Student: Which surface of the target does this nanobody cover?

Tutor: Mostly loops bearing aromatic and charged side chains, plus parts of nearby helices, on an RraA family protein from Aliarcobacter butzleri. All structures and binding effects here are computed, not measured, and may be mistaken.

Student: The target sequence is: MVTLKLDKSNWQLLEILRDEDGEGKIVVVDNSEEFFGVVGDKLMTFAKNNNWKAIILNGYVRDIDETKNIDVGLFAIGTCPLRNFEKTESFRDVKLNFGGVTFNSGDYLYADNDGVIVSKDKLL

The starting nanobody is: QVQLQESGGGLVQAGGSLRLSCAASGNTSGIDQWGWYRQAPGKEREFVAGIKGGYTEYADSVKGRFTISRDNAKNTVYLQMNSLKPEDTAVYYCAAALKYEFDAYWGQGTQVTVSS

Computed backbone of the complex, before any changes:
Amino acid sequence: MVTLKLDKSNWQLLEILRDEDGEGKIVVVDNSEEFFGVVGDKLMTFAKNNNWKAIILNGYVRDIDETKNIDVGLFAIGTCPLRNFEKTESFRDVKLNFGGVTFNSGDYLYADNDGVIVSKDKLL
Amino acid sequence: QVQLQESGGGLVQAGGSLRLSCAASGNTSGIDQWGWYRQAPGKEREFVAGIKGGYTEYADSVKGRFTISRDNAKNTVYLQMNSLKPEDTAVYYCAAALKYEFDAYWGQGTQVTVSS
Repeated sequence: MVTLKLDKSNWQLLEILRDEDGEGKIVVVDNSEEFFGVVGDKLMTFAKNNNWKAIILNGYVRDIDETKNIDVGLFAIGTCPLRNFEKTESFRDVKLNFGGVTFNSGDYLYADNDGVIVSKDKLL
Repeated sequence: QVQLQESGGGLVQAGGSLRLSCAASGNTSGIDQWGWYRQAPGKEREFVAGIKGGYTEYADSVKGRFTISRDNAKNTVYLQMNSLKPEDTAVYYCAAALKYEFDAYWGQGTQVTVSS
């Protein structure tokens, strides 16, 4: 997995999803539950095109009618149609803590409707 | 390309009201979202209010006091500011974005000063 800490702005998430090969990978994003849509149809399209498995977001999504048809896993706390226009500093490959789970870059994540399991070792 | 021009700033006493306007010119048909931001001296620019379609959202510090609205026929967005406080003193910026362009267009800003 790749971890990313945002502060209301998604510009570095856009660059990761657009510019990197996502094969066999997920991205875990902590936006501190800030009420801005940080993932929409454009980012989900990039994620599909680069073979990203899923996006796990401590934050909000937008463009649900478009994004629900894109075959990439998307986990979020809710929806917000608005995005933040201000580019802010963000931090990649940092330790994240939300939803009672600790996330480290390079760890493996397994998710279903009941919850999330993180392991340093590949289990499957 | 979009150009934005703010107006309506000025000096107002605490508890007073002020209405900001932002007119867009140029290729305005693609604007998806409008916003108001503000920057106090020595602070980072912060979100104040946003509008997209019929949906509006506000920073917690201004909820119940500020109202964003728009007039699509005039390509104009407004910020009605009521119950103003000295901490609302800032340069207020209008911003607008097209749906698929990451970078927003920004106005030059208008000064709002709230005296105690």

Numbering runs sequentially along each chain, and mutations are always in the binder. Take E57W with D103S. E57 in CDR2 rests against target F35, and D103 in CDR3 forms a salt bridge with target K87. Does this variant hold on more tightly?

Tutor: Seemingly not; its predicted grip loosens greatly. No reliable pose emerges, so contacts cannot explain why. The starting design remains our reference, the best so far.

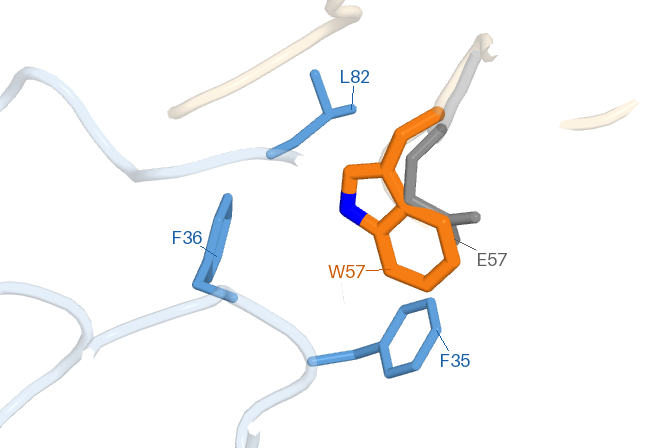
E57W near target F35, F36 and L82, with the old side chain gray, the new one orange and target residues blue. Each close-up shows one of several predicted models, with close polar atoms joined by dashes; only those that persist from model to model count as bonds in the text.

Student: Next are K52R and Y55F in CDR2. Both old residues touch target P81 and L82, and K52 also bonds to D63 and the P81 backbone. Would this be a step backward?

Tutor: No, a predicted step forward, and both carry into the reference. R52 keeps those bonds, F55 adds target F35, and binder Q33 gains a hydrogen bond to target R62. Dropping the hydroxyl may suit this nonpolar patch, though either mutation could be responsible.

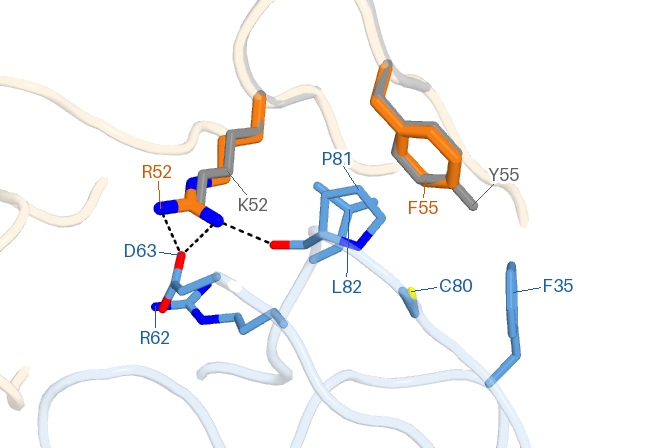
K52R and Y55F with target F35, D63, P81 and L82.

Student: In CDR3, Y100 now only grazes target K42, and A104 lies against target F85. If the Y100G, A104P variant were made, would it lose grip?

Tutor: No, its modelled grip would tighten, so both stay. G100 hydrogen-bonds to K42 through its backbone, P104 touches target W11 as well as F85, and binder D103 trades its K87 salt bridge for a bond to W11. Glycine's freedom and proline's rigid ring may together help seat the loop.

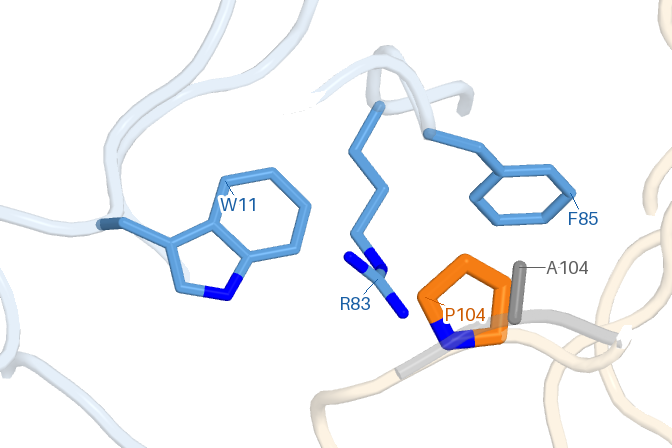
A104P with target W11, R83 and F85.

Student: E101 brushes target R83, while P104 contacts W11 and F85. Does E101Q with P104N confer improved recognition?

Tutor: No, predicted recognition worsens. Both new residues hydrogen-bond to R83, and N104 also to the F85 backbone, but positions 103 and 104 lose W11. New polar bonds may not repay lost packing against an aromatic ring.

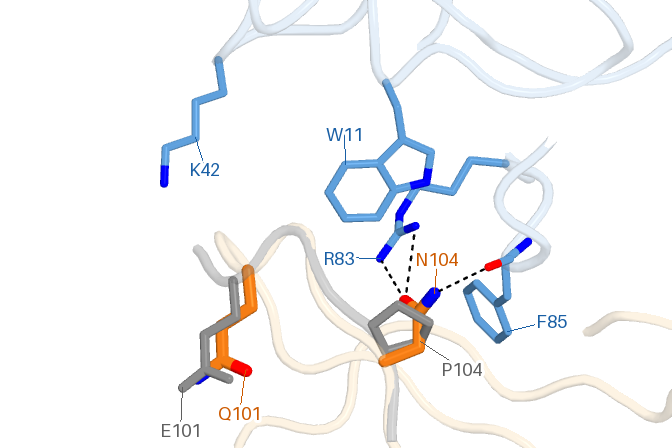
P104N and E101Q with target W11, K42, R83 and F85.

Student: E57 touches target F35, and D103 bonds to target W11. Is E57T with D103G likely to strengthen binding?

Tutor: No, the prediction is that it weakens it. T57 meets target L82 instead of F35, and G103 has no side chain to bond with W11. Either loss could matter.

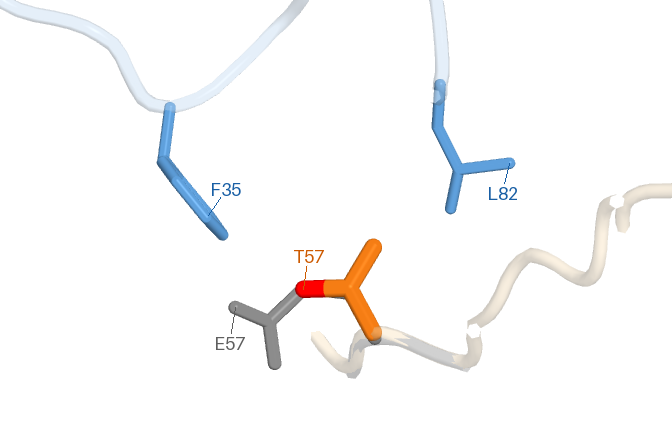
E57T with target F35 and L82.

Student: In CDR1, D32 and G35 barely reach target R62 and F85, respectively. Does the D32E, G35D variant hold on more tightly?

Tutor: Seemingly not; its computed grip loosens. E32 forms a salt bridge with R62, but binder Q33 loses F85 and binder Y37 loses its bond to target N84. D35 gains nothing, and a carboxylate may be unwelcome near that nonpolar ring.

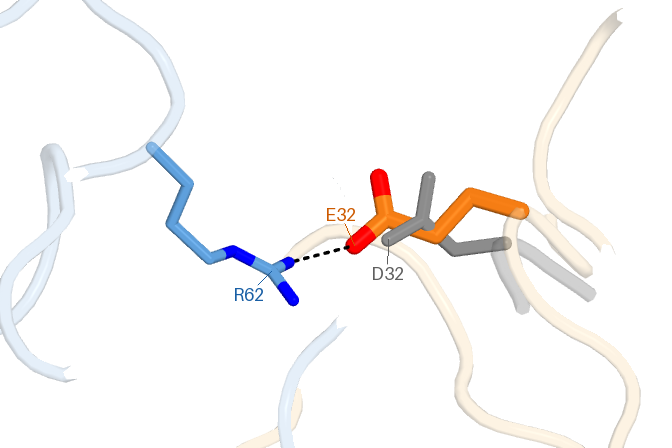
D32E with target R62.

Student: G50 in CDR2 skims target L82. F102 in CDR3 sits against target N10, W11 and L14, its backbone bonded to R83. Would G50S with F102G be a step backward?

Tutor: Yes, predicted binding worsens. S50 touches L82, while G102 keeps only the backbone bond, and hydrogen bonds to R62, K42 and W11 disappear elsewhere. Having no side chain at 102 may loosen the loop, though S50 could contribute.

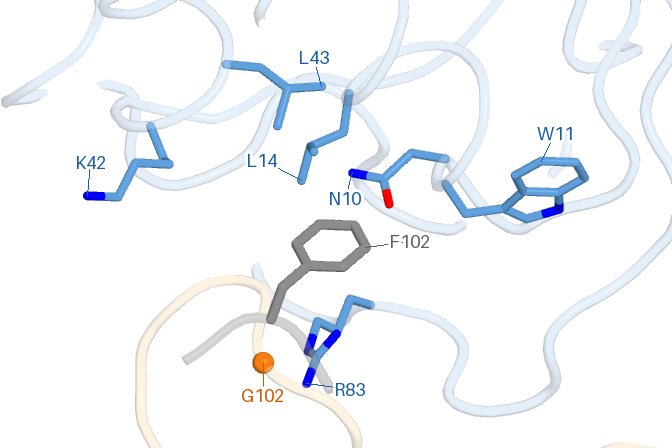
F102G with target N10, W11, L14 and R83.

Student: Q33 in CDR1 hydrogen-bonds to target R62 and the R83 backbone, and lies against L82 and F85. If Q33E were combined with F102I, replacing that same ring, would the binder lose grip?

Tutor: No, its expected grip stays about the same, and so does the reference. E33 makes a salt bridge with R62, and I102 touches target W11, L14, K42 and F46. Lost hydrogen bonds to N84 and W11 may offset those gains.

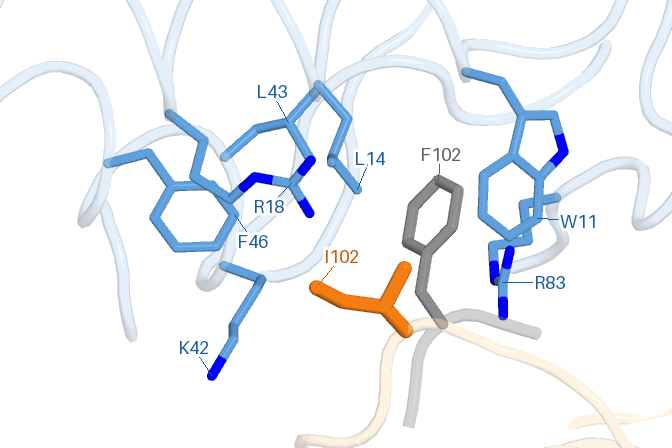
F102I with target W11, L14, K42 and F46.

Student: Q33 has those same partners, and the G100 backbone bonds to target K42. Does Q33L with G100L confer improved recognition?

Tutor: No, modelled recognition worsens. L33 still contacts L82 and F85 but cannot hydrogen-bond to R62 or R83, and L100 loses the K42 bond. Leucine plausibly supplies bulk where polar bonds are useful.

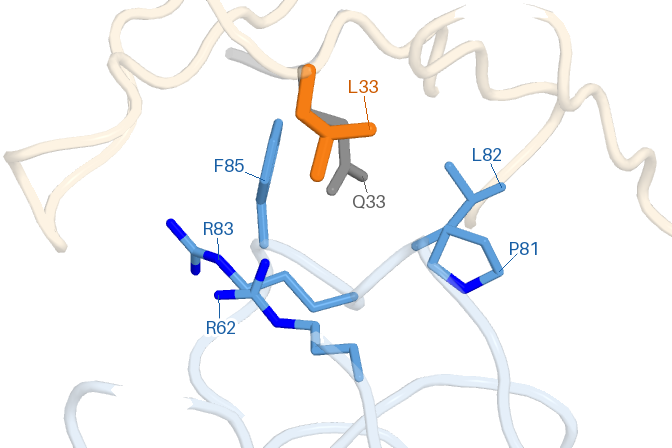
Q33L with target R62, L82, R83 and F85.

Student: A96 in CDR3 hardly touches target F85, and F102 still meets N10, W11 and L14. Is A96V with F102L likely to strengthen binding?

Tutor: No, it probably weakens it, going by the prediction. V96 adds no contact. L102 keeps L14 and reaches K42, but positions 102 and 103 both lose W11, which may be part of the cost.

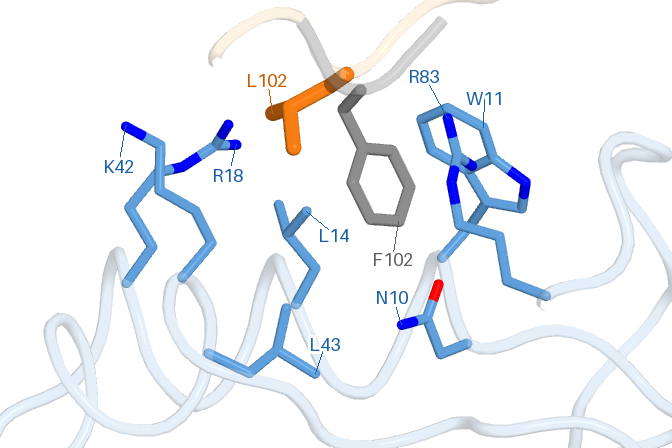
F102L with target N10, W11, L14 and K42.

Student: A97 in CDR3 rests on target F85. With A97E, and F102T replacing the ring beside W11 and L14, does the variant hold on more tightly?

Tutor: Seemingly yes, in the model, and both enter the reference. E97 keeps F85 and forms salt bridges with target R62 and R83. T102 contacts L14 and F46 and retains the backbone bond to R83. This comes despite binder R45 losing its salt bridge to target E86. An acid between arginines is an appealing explanation, but its effect is not isolated.

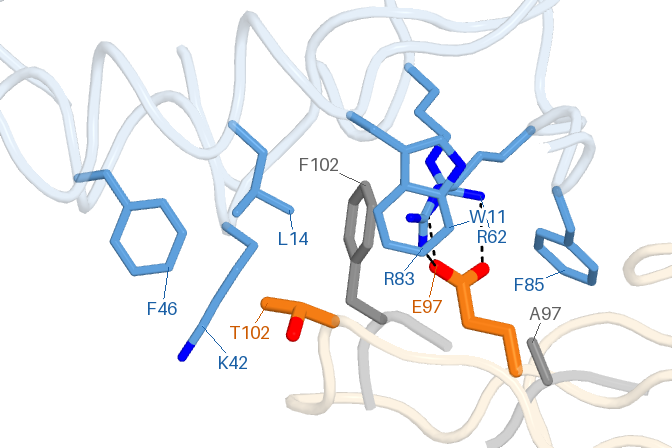
F102T and A97E with target L14, F46, R62, R83 and F85.

Student: Q33 still bonds to target R62 and R83, and T102 touches L14 and F46. Would Q33E with T102I be a step backward?

Tutor: Yes, computed binding worsens. E33 forms a salt bridge with R62, and I102 exchanges L14 for W11. With E97 already paired to R62, another acid may be redundant, or isoleucine may fit this loop less well.

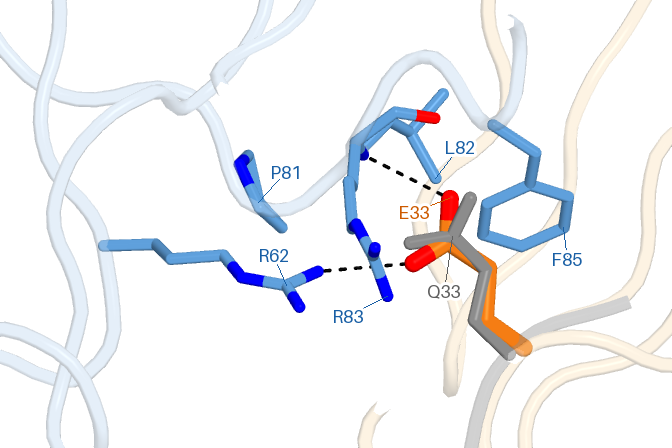
Q33E with target R62, L82, R83 and F85.

Student: W34 in CDR1 has no lasting target contact, and E57 now just grazes target F35 and L82. If the W34T, E57L variant were made, would it lose grip?

Tutor: No, its predicted grip is about the same, and neither is kept. T34 stays clear of the target, while L57 settles against F35, F36 and L82. The contacts don't explain why that nonpolar match brings no gain.

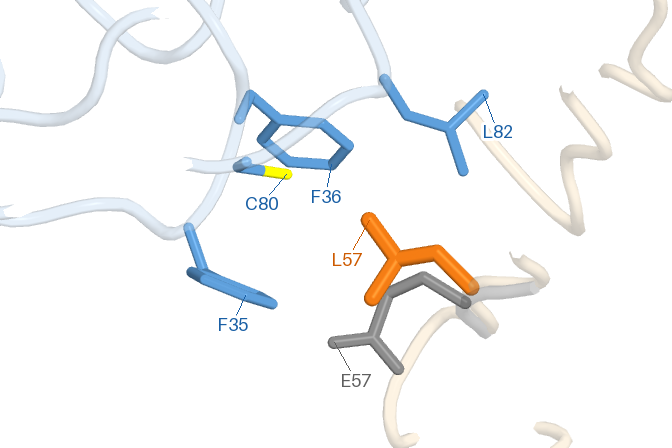
E57L with target F35, F36, C80 and L82.

Student: F55 covers target F35, C80, P81 and L82, and Q33 retains its bonds to R62 and R83. Does Q33E with F55V confer improved recognition?

Tutor: No, recognition is expected to worsen. E33 again pairs with R62, but V55 reaches only P81. Valine seems too small to span the patch, although E33 may share the blame.

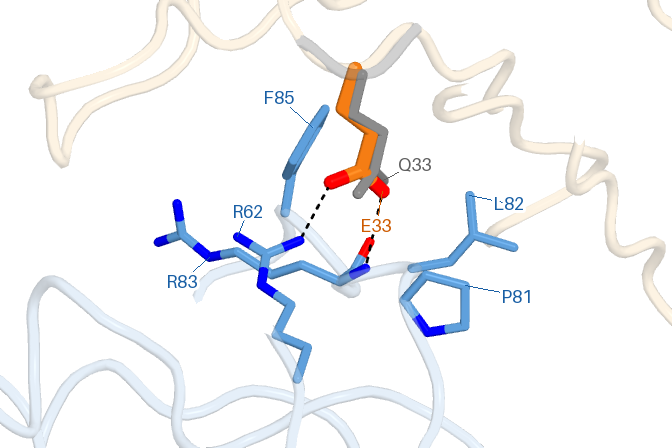
Q33E with target R62, P81, L82, R83 and F85.

Student: Neither D32 nor W34 touches the target consistently now. Is D32E with W34T likely to strengthen binding?

Tutor: No, the predicted effect is roughly neutral, so the reference stands. E32 reaches target K42, and T34 again makes no steady contact. That salt bridge may be worth little if water competes for the charges.

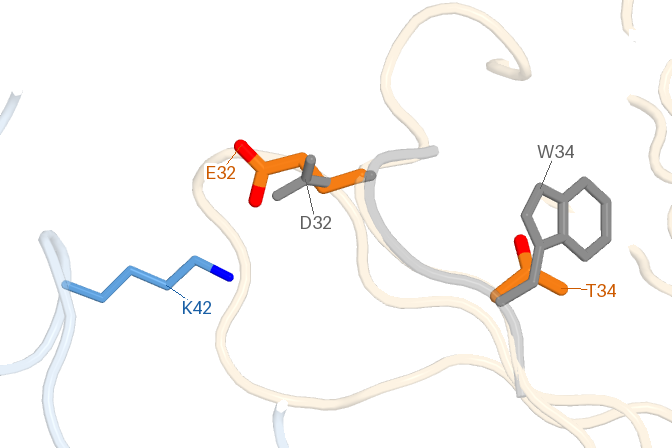
D32E and W34T with target K42.

Student: G50 skims target L82. R52 lies against target R62 and P81, and bonds to D63 and the P81 backbone. Does the G50P, R52K variant hold on more tightly?

Tutor: Seemingly not; its modelled grip loosens. P50 touches L82 and K52 keeps D63, but the P81 backbone bond goes, Q33 loses R62, and F55 loses F35. Lysine made that backbone bond in the starting design, so proline may be distorting CDR2.

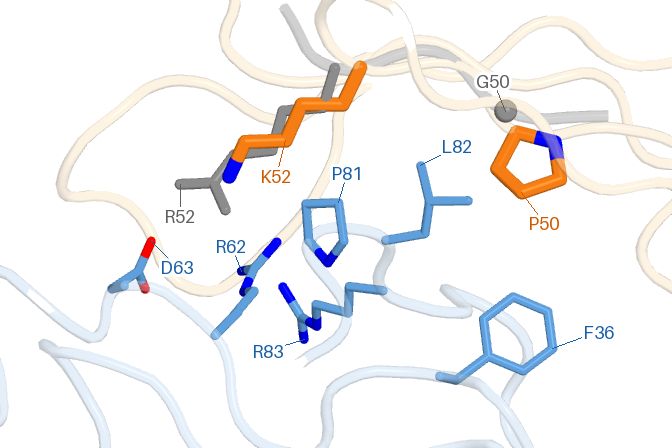
R52K and G50P with target R62, D63, P81 and L82.

Student: F55 spans target F35, C80, P81 and L82, and E57 brushes F35 and L82. Would F55Y with E57W be a step backward?

Tutor: Yes, predicted binding worsens. W57 contacts F35, F36 and L82, but Y55 gives up F35 and C80. The hydroxyl may shift the ring, or tryptophan may crowd it.

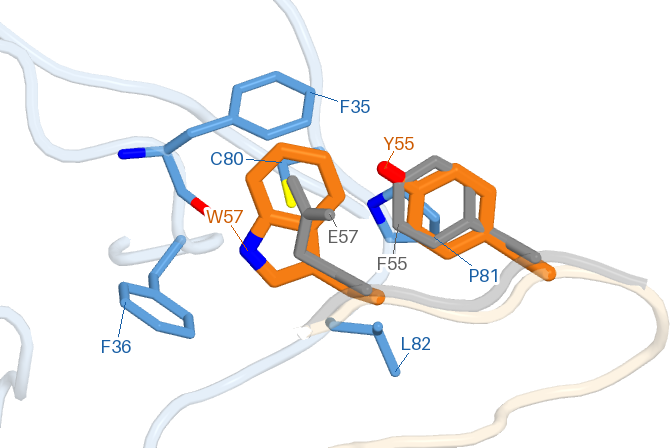
F55Y and E57W with target F35, F36, C80, P81 and L82.

Student: Which design comes out best overall?

Tutor: The one carrying K52R, Y55F, A97E, Y100G, F102T and A104P. It is predicted to bind far better than the start, with a confidently modelled interface.

Its sequence is: QVQLQESGGGLVQAGGSLRLSCAASGNTSGIDQWGWYRQAPGKEREFVAGIRGGFTEYADSVKGRFTISRDNAKNTVYLQMNSLKPEDTAVYYCAAELKGETDPYWGQGTQVTVSS

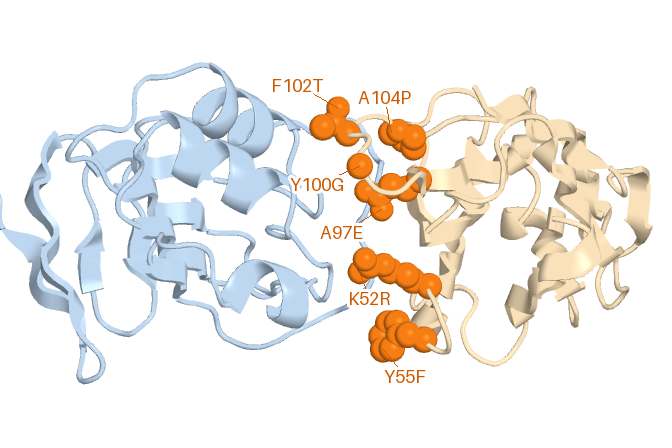
The whole final complex, with the target pale blue, the binder pale orange and side chains that differ from the start as orange spheres.

Student: What does this target want from a binder?

Tutor: The predictions favor enclosing target F85, here with binder Q33, Y37, A95, E97, P104 and W106. They favor an acid at 97 for target R62 and R83, glutamine at 33 for hydrogen bonds to the same residues, and arginine at 52 for D63 and the P81 backbone. Nonpolar patches suit phenylalanine at 55, over target F35 and C80 to L82, and framework F47 against target F36. In CDR3, they favor glycine at 100, threonine at 102 against target L14 and F46, and proline at 104 against W11.

They lean against replacing the glycines at 35 and 50, leucine or another acid at 33, valine or tyrosine at 55, tryptophan at 57, and glycine or serine at 103. Since mutations came in pairs, each preference is tentative, and an added salt bridge or contact does not guarantee better predicted binding.